Shaping a helical minibinder against an SRPBCC family protein

How can a small protein cover a greasy surface while accommodating the charges around it? That is the problem posed by this site on an SRPBCC family protein from Pseudomonadota. A helix rich in leucine and valine lies beside a loop with exposed backbone groups, and lysine, glutamate and histidine line the edges. The binder, 69 residues long, meets it with two helices. All structures and outcomes here are computed predictions, with no experiment behind them.

Target sequence: MAITVSIELNRDLEIPASYDEVFDLLADVPKSASHFPKVDKLVDLGNNAYRWEMEKVGVDKHAIQSVYACTYHADKEAGKITWSPIKGEGNGVVSGSWTLSAKGDNATAVKFQTSAELTVPLPSLLKLAISPVIKHEFNSLVDTYMANLKKAF

Starting binder: VSSNSSDARAYFNRLFSRAVAQAERETRALERRLAELPPGEREQYRREAERKFARKVNGPLMEALEEAQ

Structure prediction before any mutation:
């Protein structure tokens, strides 16, 4: 009695800050995550791995929560930060990357890519109704994240 | 707009959970109906039930979510 929702997102943005500033902020997972909305808790698992525990949707026994963990790898010379999913640390499988390139001394082009698969303990009857809801929520969270990051510098 | 957003989010959360509770009740009825059908007809019947439920609840849920954003 579970529904699986799959989401793939891409965003391109330009941040008005130097490459080093942008890279260092994004590679610092707790600092980057502080700009992501509706994060109830970010748990440090050690070895640059983190579990994201998101604000619940719904109330009481009919609420769901997205929980997922990733290991992060940063390569400043390549301009890439990647995250790979950690199994057994929640109901989400999340991976993705930042790709950064300098646009002069005071601007950085950034590409955000993420893939997520969320499994929620809901009746299958909800499958067609709830998938658009979850996808819309995730898109809105990411849009807010991008807006906050642009203001952080 | 921020105080209205907080109220709108609470409304969305309640509506989401009402949809879950309704789906739990209707799933029990659906499973009883499926058991009365030949196995080969069950998948189509289930998919149609899912579509019918979505038509009932998705619009209000999406509208409430958009008001809460």
């Amino acid at each position: 009695m579970a529904i699986t929702v799959s989401i793939e997102l891409n965003r391109d943005l330009e941040i008005p800050a130097s490459y080093d500033e942008v890279f260092d902020l994004l590679a610092d997972v707790p600092k980057s995550a502080s700009h992501f909305p509706k994060v109830d808790k970010l748990v440090d698992l050690g070895n640059n791995a983190y579990r994201w525990e998101m604000e619940k949707v719904g109330v009481d026994k009919h609420a769901i929560q997205s929980v997922y963990a990733c290991t992060y790898h940063a390569d400043k010379e390549a301009g890439k930060i990647t995250w790979s999913p950690i199994k057994g640390e929640g109901n989400g499988v999340v991976s993705g990357s930042w790709t950064l390139s300098a646009k002069g001394d005071n601007a950085t082009a950034v590409k955000f890519q993420t893939s997520a698969e969320l499994t929620v303990p809901l009746p299958s009857l909800l499958k067609l109704a709830i998938s658009p809801v979850i996808k819309h929520e995730f898109n809105s969270l990411v849009d807010t994240y991008m807006a906050n990051l642009k203001k952080a510098f | 707009v921020s105080s209205n957003s907080s109220d709108a989010r609470a409304y969305f959360n309640r509506l989401f959970s009402r949809a879950v509770a309704q789906a739990e009740r209707e799933t029990r009825a659906l499973e009883r109906r499926l058991a009365e059908l030949p196995p080969g007809e069950r998948e189509q019947y289930r998919r149609e039930a899912e579509r019918k439920f979505a038509r009932k609840v998705n619009g209000p849920l999406m509208e409430a979510l958009e008001e809460a954003q």

Each design adds several mutations to the incumbent, the best design so far, so an outcome belongs to the whole set. Mutated residues are always the binder's, and the partners they touch are always the target's.

We begin with A19L, E50D, M62R and L65R. Ala19 grazes Leu126, Glu50 rests on Leu125 and Leu128, and Met62 and Leu65 both cover Val133 and His136. The thing to know about this set is that it weakens the predicted interaction. Arg65 keeps Val133 and hydrogen bonds to His136, but Arg62 finds no lasting partner and Asp50 misses Leu125. Lost nonpolar contact is a likely cost.

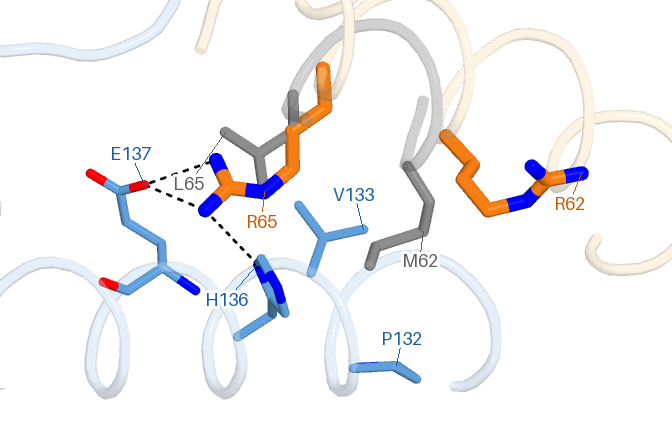
L65R and M62R near target Val133, His136 and Glu137, with old side chains gray, new ones orange and target residues blue. The close-ups each come from a single predicted structure, whose polar contacts are dashed; the text goes by what most predictions agree on, which may be fewer bonds.

Next come N13V, A21V, F53I and M62F. Asn13 hydrogen bonds to the Gly58 backbone, Ala21 brushes His62, Phe53 covers Leu125 and Leu126, and Met62 lies on Val133 and His136. Relative to the incumbent, these are likely very detrimental to binding. The binder shifts, with Phe62 now on Leu128 and Ala129. Valine's side chain cannot hydrogen bond and Ile53 misses Leu126, so both helices may lose their footing.

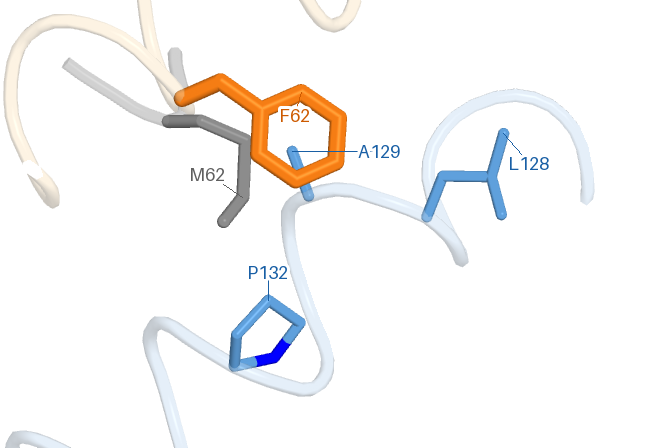
M62F near target Leu128, Ala129 and Pro132, with the old binder overlaid on the new pose.

Consider N13D, S17N, R51F and L65R. Asn13 and Ser17 hydrogen bond to the target loop's backbone, Arg51 touches Leu128, and Leu65 spans Val133, His136 and Glu137. The combination appears to impair predicted binding greatly. Arg65 forms a salt bridge with Glu137, but binder Arg9 loses its own. Arg65 also sits near the positive Lys38, which may offset the new pairing.

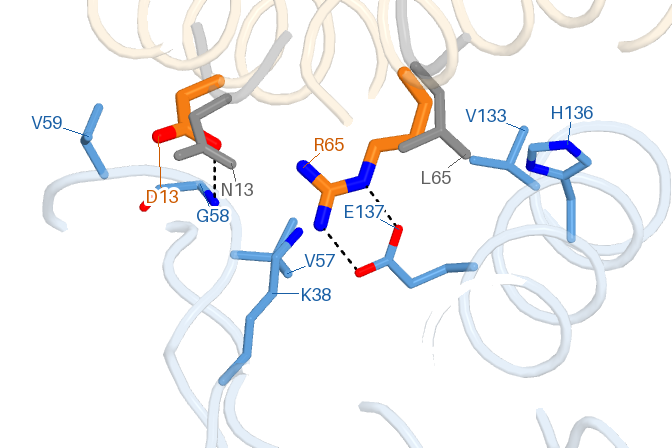
L65R and N13D near target Lys38, Gly58, Val133 and Glu137.

F16D, S17Q, E50S and M62F come together. Phe16 nestles among Val57, Gly58, Ile64 and Ile130, Ser17 bonds to the backbone of Val59 and His62, Glu50 meets Leu125 and Leu128, and Met62 meets Val133 and His136. In the model, they render the binder far less sticky. The pose moves, and neither Asp16 nor Phe62 holds a contact. A carboxylate is probably ill suited to the oily spot the Phe16 ring occupied.

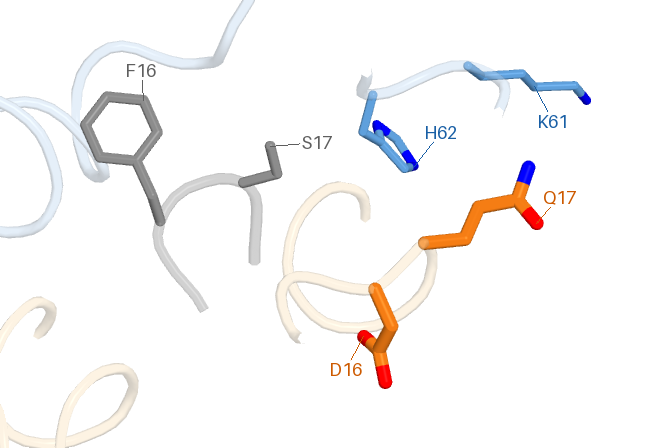
F16D and S17Q near target Lys61 and His62, with the old binder overlaid on the new pose.

Now take S17A, V20I, E24Q and E50M. Ser17 bonds to the loop backbone, Val20 touches His62, Leu122 and Leu126, Glu24 hydrogen bonds to His62, and Glu50 lies on Leu125 and Leu128. This set strengthens the predicted interaction, and all four mutations pass into the new incumbent. Ala17 sits against Gly58, Val59 and His62, Ile20 and Gln24 keep their predecessors' partners, and Met50 adds Ser124. Closer nonpolar packing and fewer charges beside leucines plausibly outweigh the serine's lost hydrogen bonds.

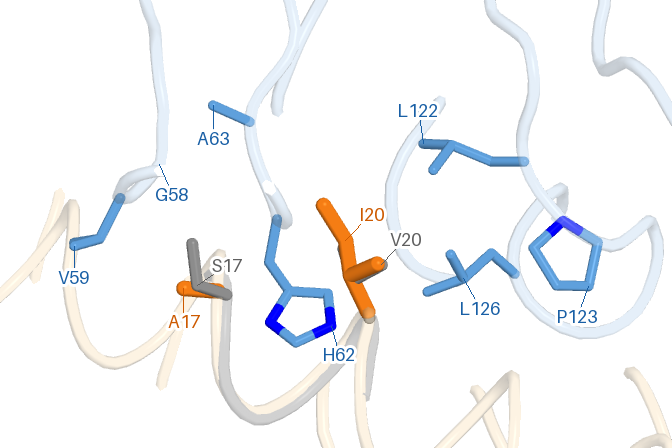
V20I and S17A near target Gly58, Val59, His62, Leu122 and Leu126.

The next design carries F12M, A21G, M50F and M62S. Phe12 bridges Val57 and Val133, Ala21 touches His62, Met50 covers Ser124, Leu125 and Leu128, and Met62 covers Val133 and His136. These changes are likely highly detrimental to binding. No reliable bound arrangement emerges, so contacts cannot explain the result, though shrinking both partners of Val133 may matter.

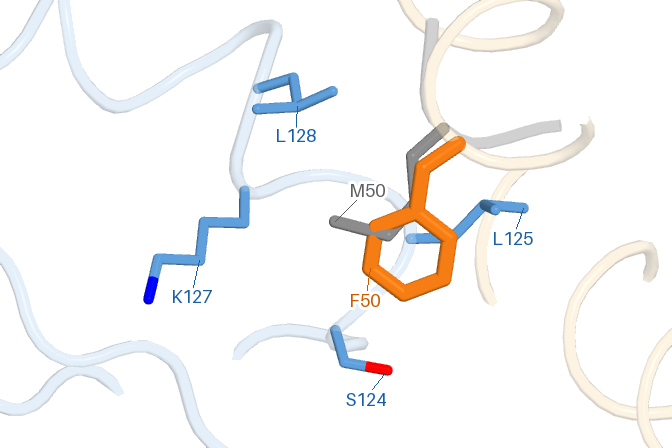
M50F near target Ser124, Leu125, Lys127 and Leu128.

Then come R14I, M50G, F53W and L65M. Arg14 skims Val59, Met50 and Phe53 share Leu125, and Leu65 spans Val133, His136 and Glu137. Predicted binding appears to suffer badly. Trp53 and Met65 keep the old partners, while Gly50 scarcely reaches the target. Glycine removes packing and tends to loosen helices, making it a reasonable suspect.

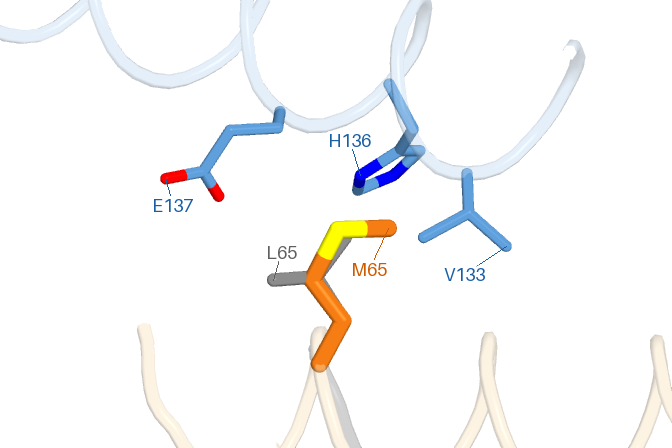
L65M near target Val133, His136 and Glu137.

Turn to R9K, A23G, R51S and L61W. Arg9 lies against Lys38 and pairs with Glu55 and Glu137, Ala23 touches Leu126, Arg51 grazes Leu128, and Leu61 rests on Val133. The modelled binder becomes much less sticky. Lys9 retains only Glu55. Trp61 adds Ala129 and Ile130, yet binder Asn58, Leu65 and Glu66 all lose contacts, suggesting that the large ring disturbs the seating of the second helix.

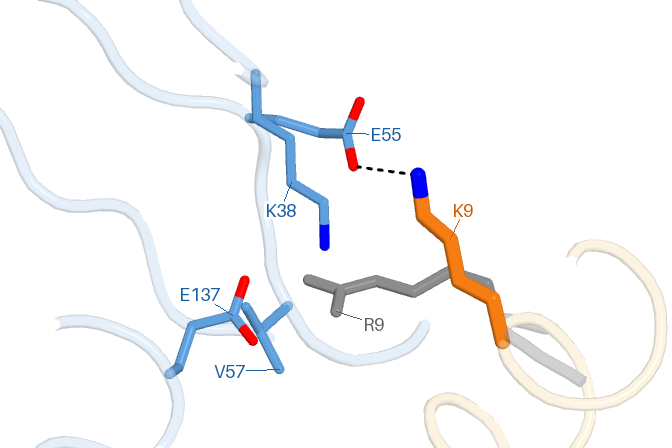
R9K near target Lys38, Glu55, Val57 and Glu137.

Another design combines F16I, M62R, L65Y and Q69E. Phe16 fills its nonpolar patch, Met62 and Leu65 cover Val133 and His136, and Gln69 hydrogen bonds to Glu137 and Ser140. Together they weaken the predicted interaction. Ile16 falls short of Ile64, Arg62 again has no stable partner, and Glu69 turns to His136, perhaps repelled by Glu137. Thinner packing may account for the decline.

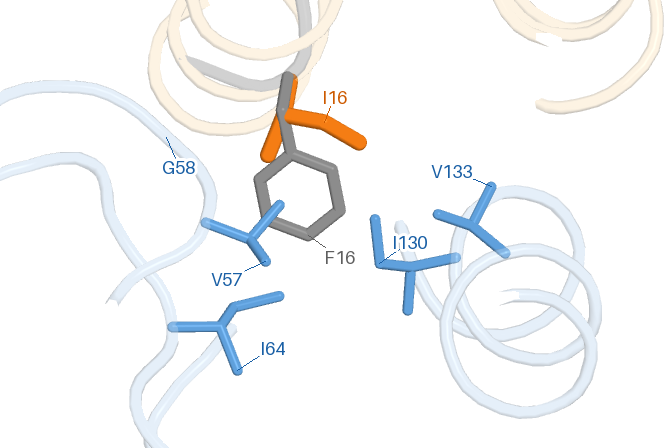
F16I near target Val57, Gly58, Ile64, Ile130 and Val133.

Next are R9H, A17V, N58E and L61F. Arg9 pairs with Glu55 and Glu137, Ala17 fits against the loop, Asn58 bonds to the Ala129 backbone, and Leu61 touches Val133. The set is likely very harmful to binding. His9 and Glu58 make no lasting contact, and Val17 keeps only His62. Binder Phe12 and Phe16 both leave target Val57, as though branching at position 17 pushes the loop away.

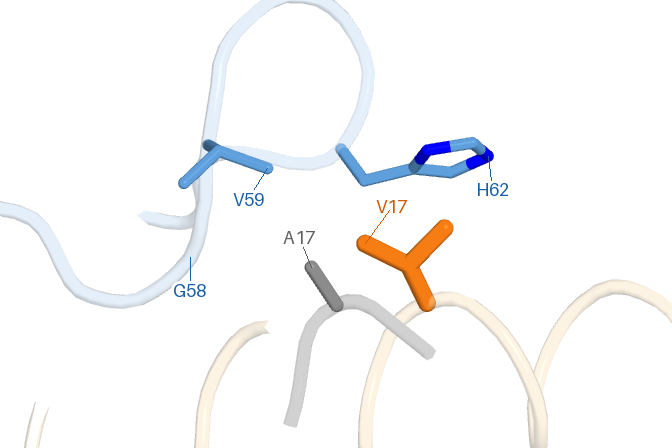
A17V near target Gly58, Val59 and His62.

Consider I20V, L30F, R46Y and A54L. Ile20 touches His62, Leu122 and Leu126, Leu30 and Arg46 skim Leu125 and Ser124 respectively, and Ala54 sits on Leu128 and Ala129. These appear to impair predicted binding severely. Every new residue touches the target, so the contacts offer little explanation. Binder Ala17 does lose Gly58 and His62, hinting that added bulk elsewhere tilts the binder.

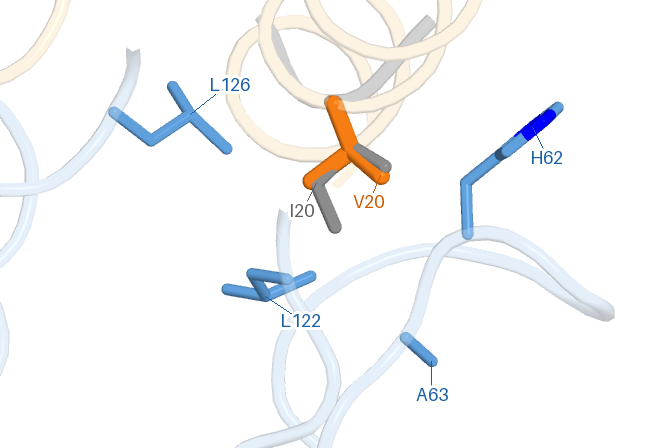
I20V near target His62, Ala63, Leu122 and Leu126.

N13A, F16I, A23I and Q24F all fall on the first helix. Asn13 and Gln24 hydrogen bond to Gly58 and His62 respectively, Phe16 occupies its patch, and Ala23 meets Leu126. They render the binder far less sticky in the prediction, which settles on no dependable pose. Removing two hydrogen-bonding side chains along with a central ring may leave too little to position the helix.

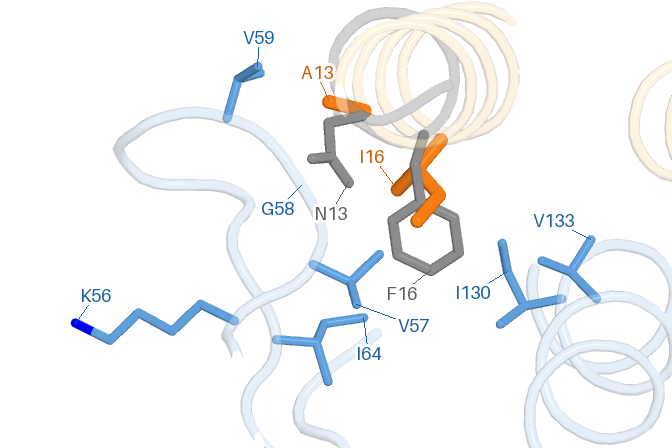
F16I and N13A near target Val57, Gly58, Ile64 and Ile130.

Now come A17W, A21G, A49R and F53P. Ala17 and Ala21 lie against His62, Ala49 brushes Leu125, and Phe53 covers Leu125 and Leu126. The predicted interaction weakens drastically, and the binder's placement is uncertain. Tryptophan probably crowds the loop, and proline, lacking a backbone NH, may break the second helix.

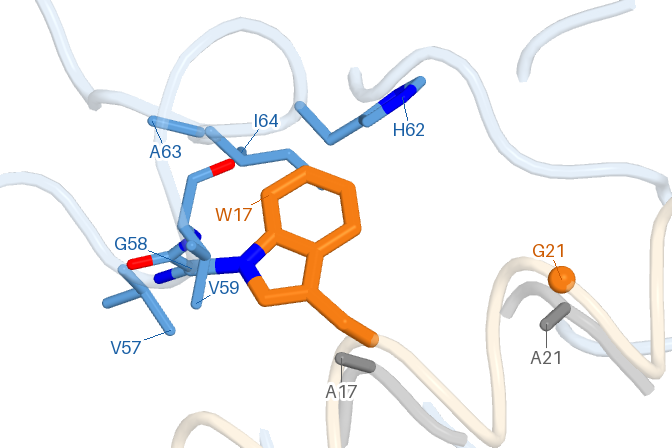
A17W and A21G near target Gly58, Val59 and His62.

Take F12L, F53M, M62I and Q69E. Phe12 touches Val57 and Val133, Phe53 touches Leu125 and Leu126, Met62 touches Val133 and His136, and Gln69 bonds to Glu137 and Ser140. These are likely strongly detrimental to binding, and the complex is too uncertain to read. Three of the replacements stay hydrophobic, so shape may matter as well as greasiness.

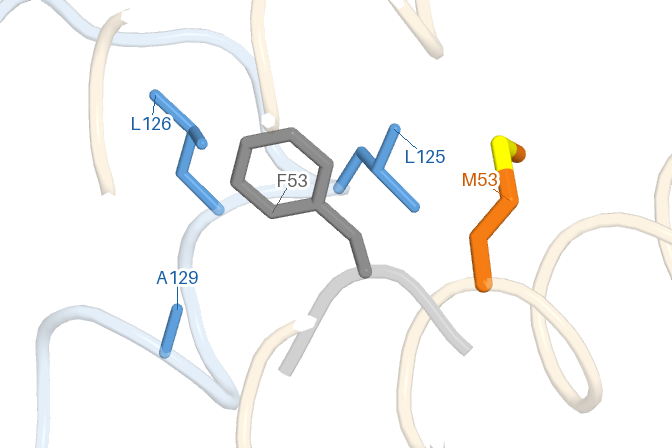
F53M near target Leu125, Leu126 and Ala129.

The following design has F12L, F16Y, I20E and L30K. Phe12 and Phe16 share Val57 and Val133, Ile20 meets His62, Leu122 and Leu126, and Leu30 grazes Leu125. Predicted binding appears greatly impaired, again without a trustworthy pose. Burying a hydroxyl and a carboxylate against nonpolar residues would be costly, since both must shed water.

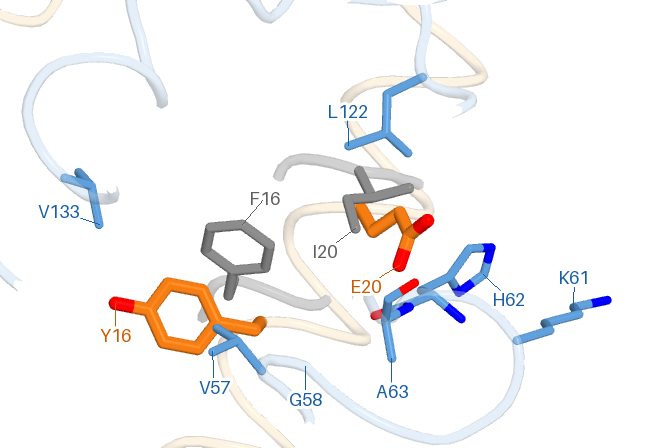
F16Y and I20E near target Val57, His62, Leu122 and Val133, with the variant overlaid on the earlier pose.

Next we have F12Y, I20Y, M50Y and M62S. Phe12 and Met62 flank Val133, Ile20 reaches His62, Leu122 and Leu126, and Met50 covers Ser124, Leu125 and Leu128. The binder comes out much less sticky in the model. Tyr20 adds Pro123 and Tyr50 hydrogen bonds to Ser124, but Tyr12 and Ser62 disengage. Binder Phe16 also leaves Val133, and uncovering that valine probably outweighs the gains.

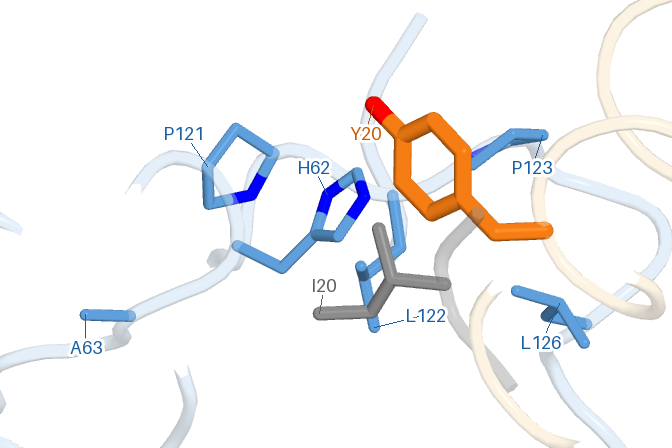
I20Y near target His62, Leu122, Pro123 and Leu126.

Turn to R9W, A23G, K52Q and N58R. Arg9 pairs with Glu55 and Glu137 beside the like-charged Lys38, Ala23 touches Leu126, Lys52 has no regular partner, and Asn58 bonds to the Ala129 backbone. The set strengthens the predicted interaction, and this design, with all four mutations, becomes the incumbent. Trp9 lies against Lys38, Val57 and Glu137 and hydrogen bonds to Glu55. Arg58 bonds to the Leu128 backbone and rests on Ala129 and Pro132. Broader packing and relief of charge repulsion plausibly repay the lost salt bridges. Gly23 and Gln52 contribute little direct contact.

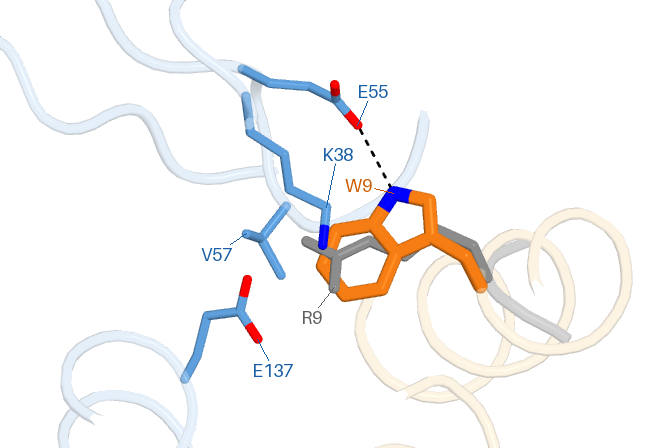
R9W near target Lys38, Glu55, Val57 and Glu137.

Then come R14K, G23A, R51Y and F53W. Arg14 skims Val59, Gly23 skims Leu125 and Leu126, Arg51 skims Leu128, and Phe53 covers Leu125, Leu126 and Ala129. Relative to the incumbent, they are likely detrimental to binding. Ala23 and Tyr51 gain contact, but Trp53 loses Ala129, and binder Phe16, Ile20 and Thr27 each lose a partner. Extra bulk may ease the first helix out of position.

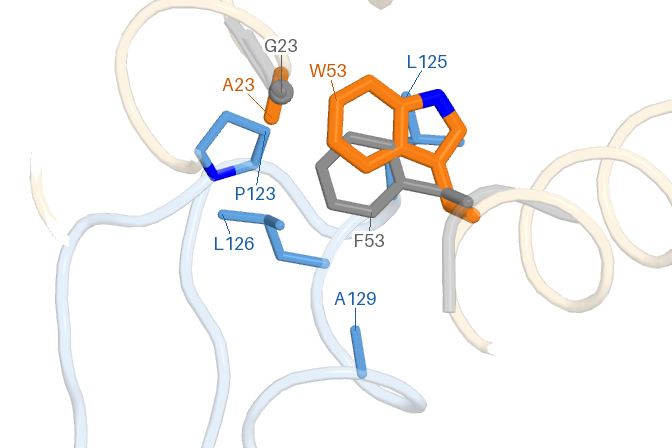
F53W and G23A near target Pro123, Leu125, Leu126 and Ala129.

Consider R14F, E26Y, M50Q and L61F. Arg14 and Glu26 brush Val59 and Leu125 respectively, Met50 spans Ser124, Leu125, Lys127 and Leu128, and Leu61 touches Val133. These appear to impair predicted binding sharply. Gln50 bonds to the Ser124 backbone but loses Lys127, and Phe61 adds Ile130. Binder Val57, Arg58 and Gln69 all lose interactions, again suggesting that a ring at position 61 unseats the second helix.

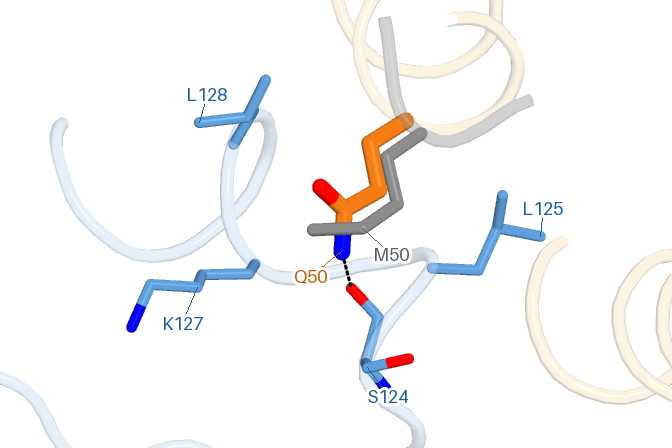
M50Q near target Ser124, Leu125, Lys127 and Leu128.

The best design overall carries S17A, V20I, E24Q and E50M together with R9W, A23G, K52Q and N58R. Its interface is confidently modelled and predicted to improve on the starting one.

Final binder: VSSNSSDAWAYFNRLFARAIAQGQRETRALERRLAELPPGEREQYRREAMRQFARKVRGPLMEALEEAQ

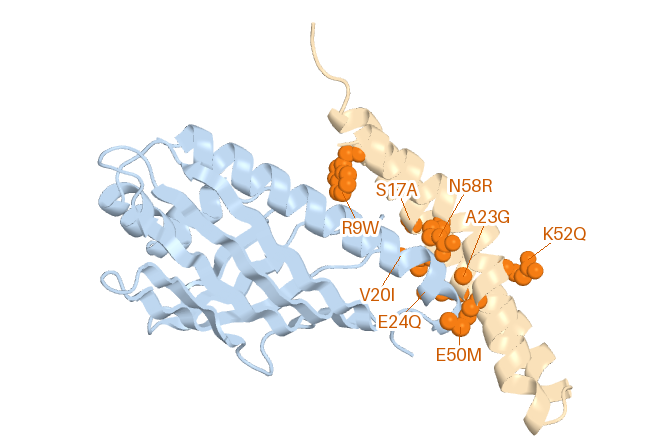
The final complex, with the target pale blue, the binder pale orange and side chains that differ from the start as orange spheres.

What, then, does this target want? The predictions favor a well-fitted nonpolar core, though no mutation was tested alone. Binder Phe12 and Phe16 cover target Val57 and Val133, with Leu61, Met62 and Leu65 enclosing Val133 along the second helix. Binder Ile20, Met50 and Phe53 cover the target's leucines between Leu122 and Leu128. Binder positions 17 and 54, which lie close against the target, seem best kept as small as alanine.

At the edges, the predictions favor hydrogen bonds from binder Asn13 and Arg58 to the target backbone, from Gln24 to target His62, and from Gln69 to target Glu137 and Ser140. A tryptophan at binder position 9 suits the mixed patch around target Lys38 and Glu55. They disfavor charges at binder positions 16, 20, 62 and 65, replacing the phenylalanines at 12, 16 and 53, rings at 61, and proline within a helix. Added bulk deserves particular caution, because a new contact often comes with the loss of others.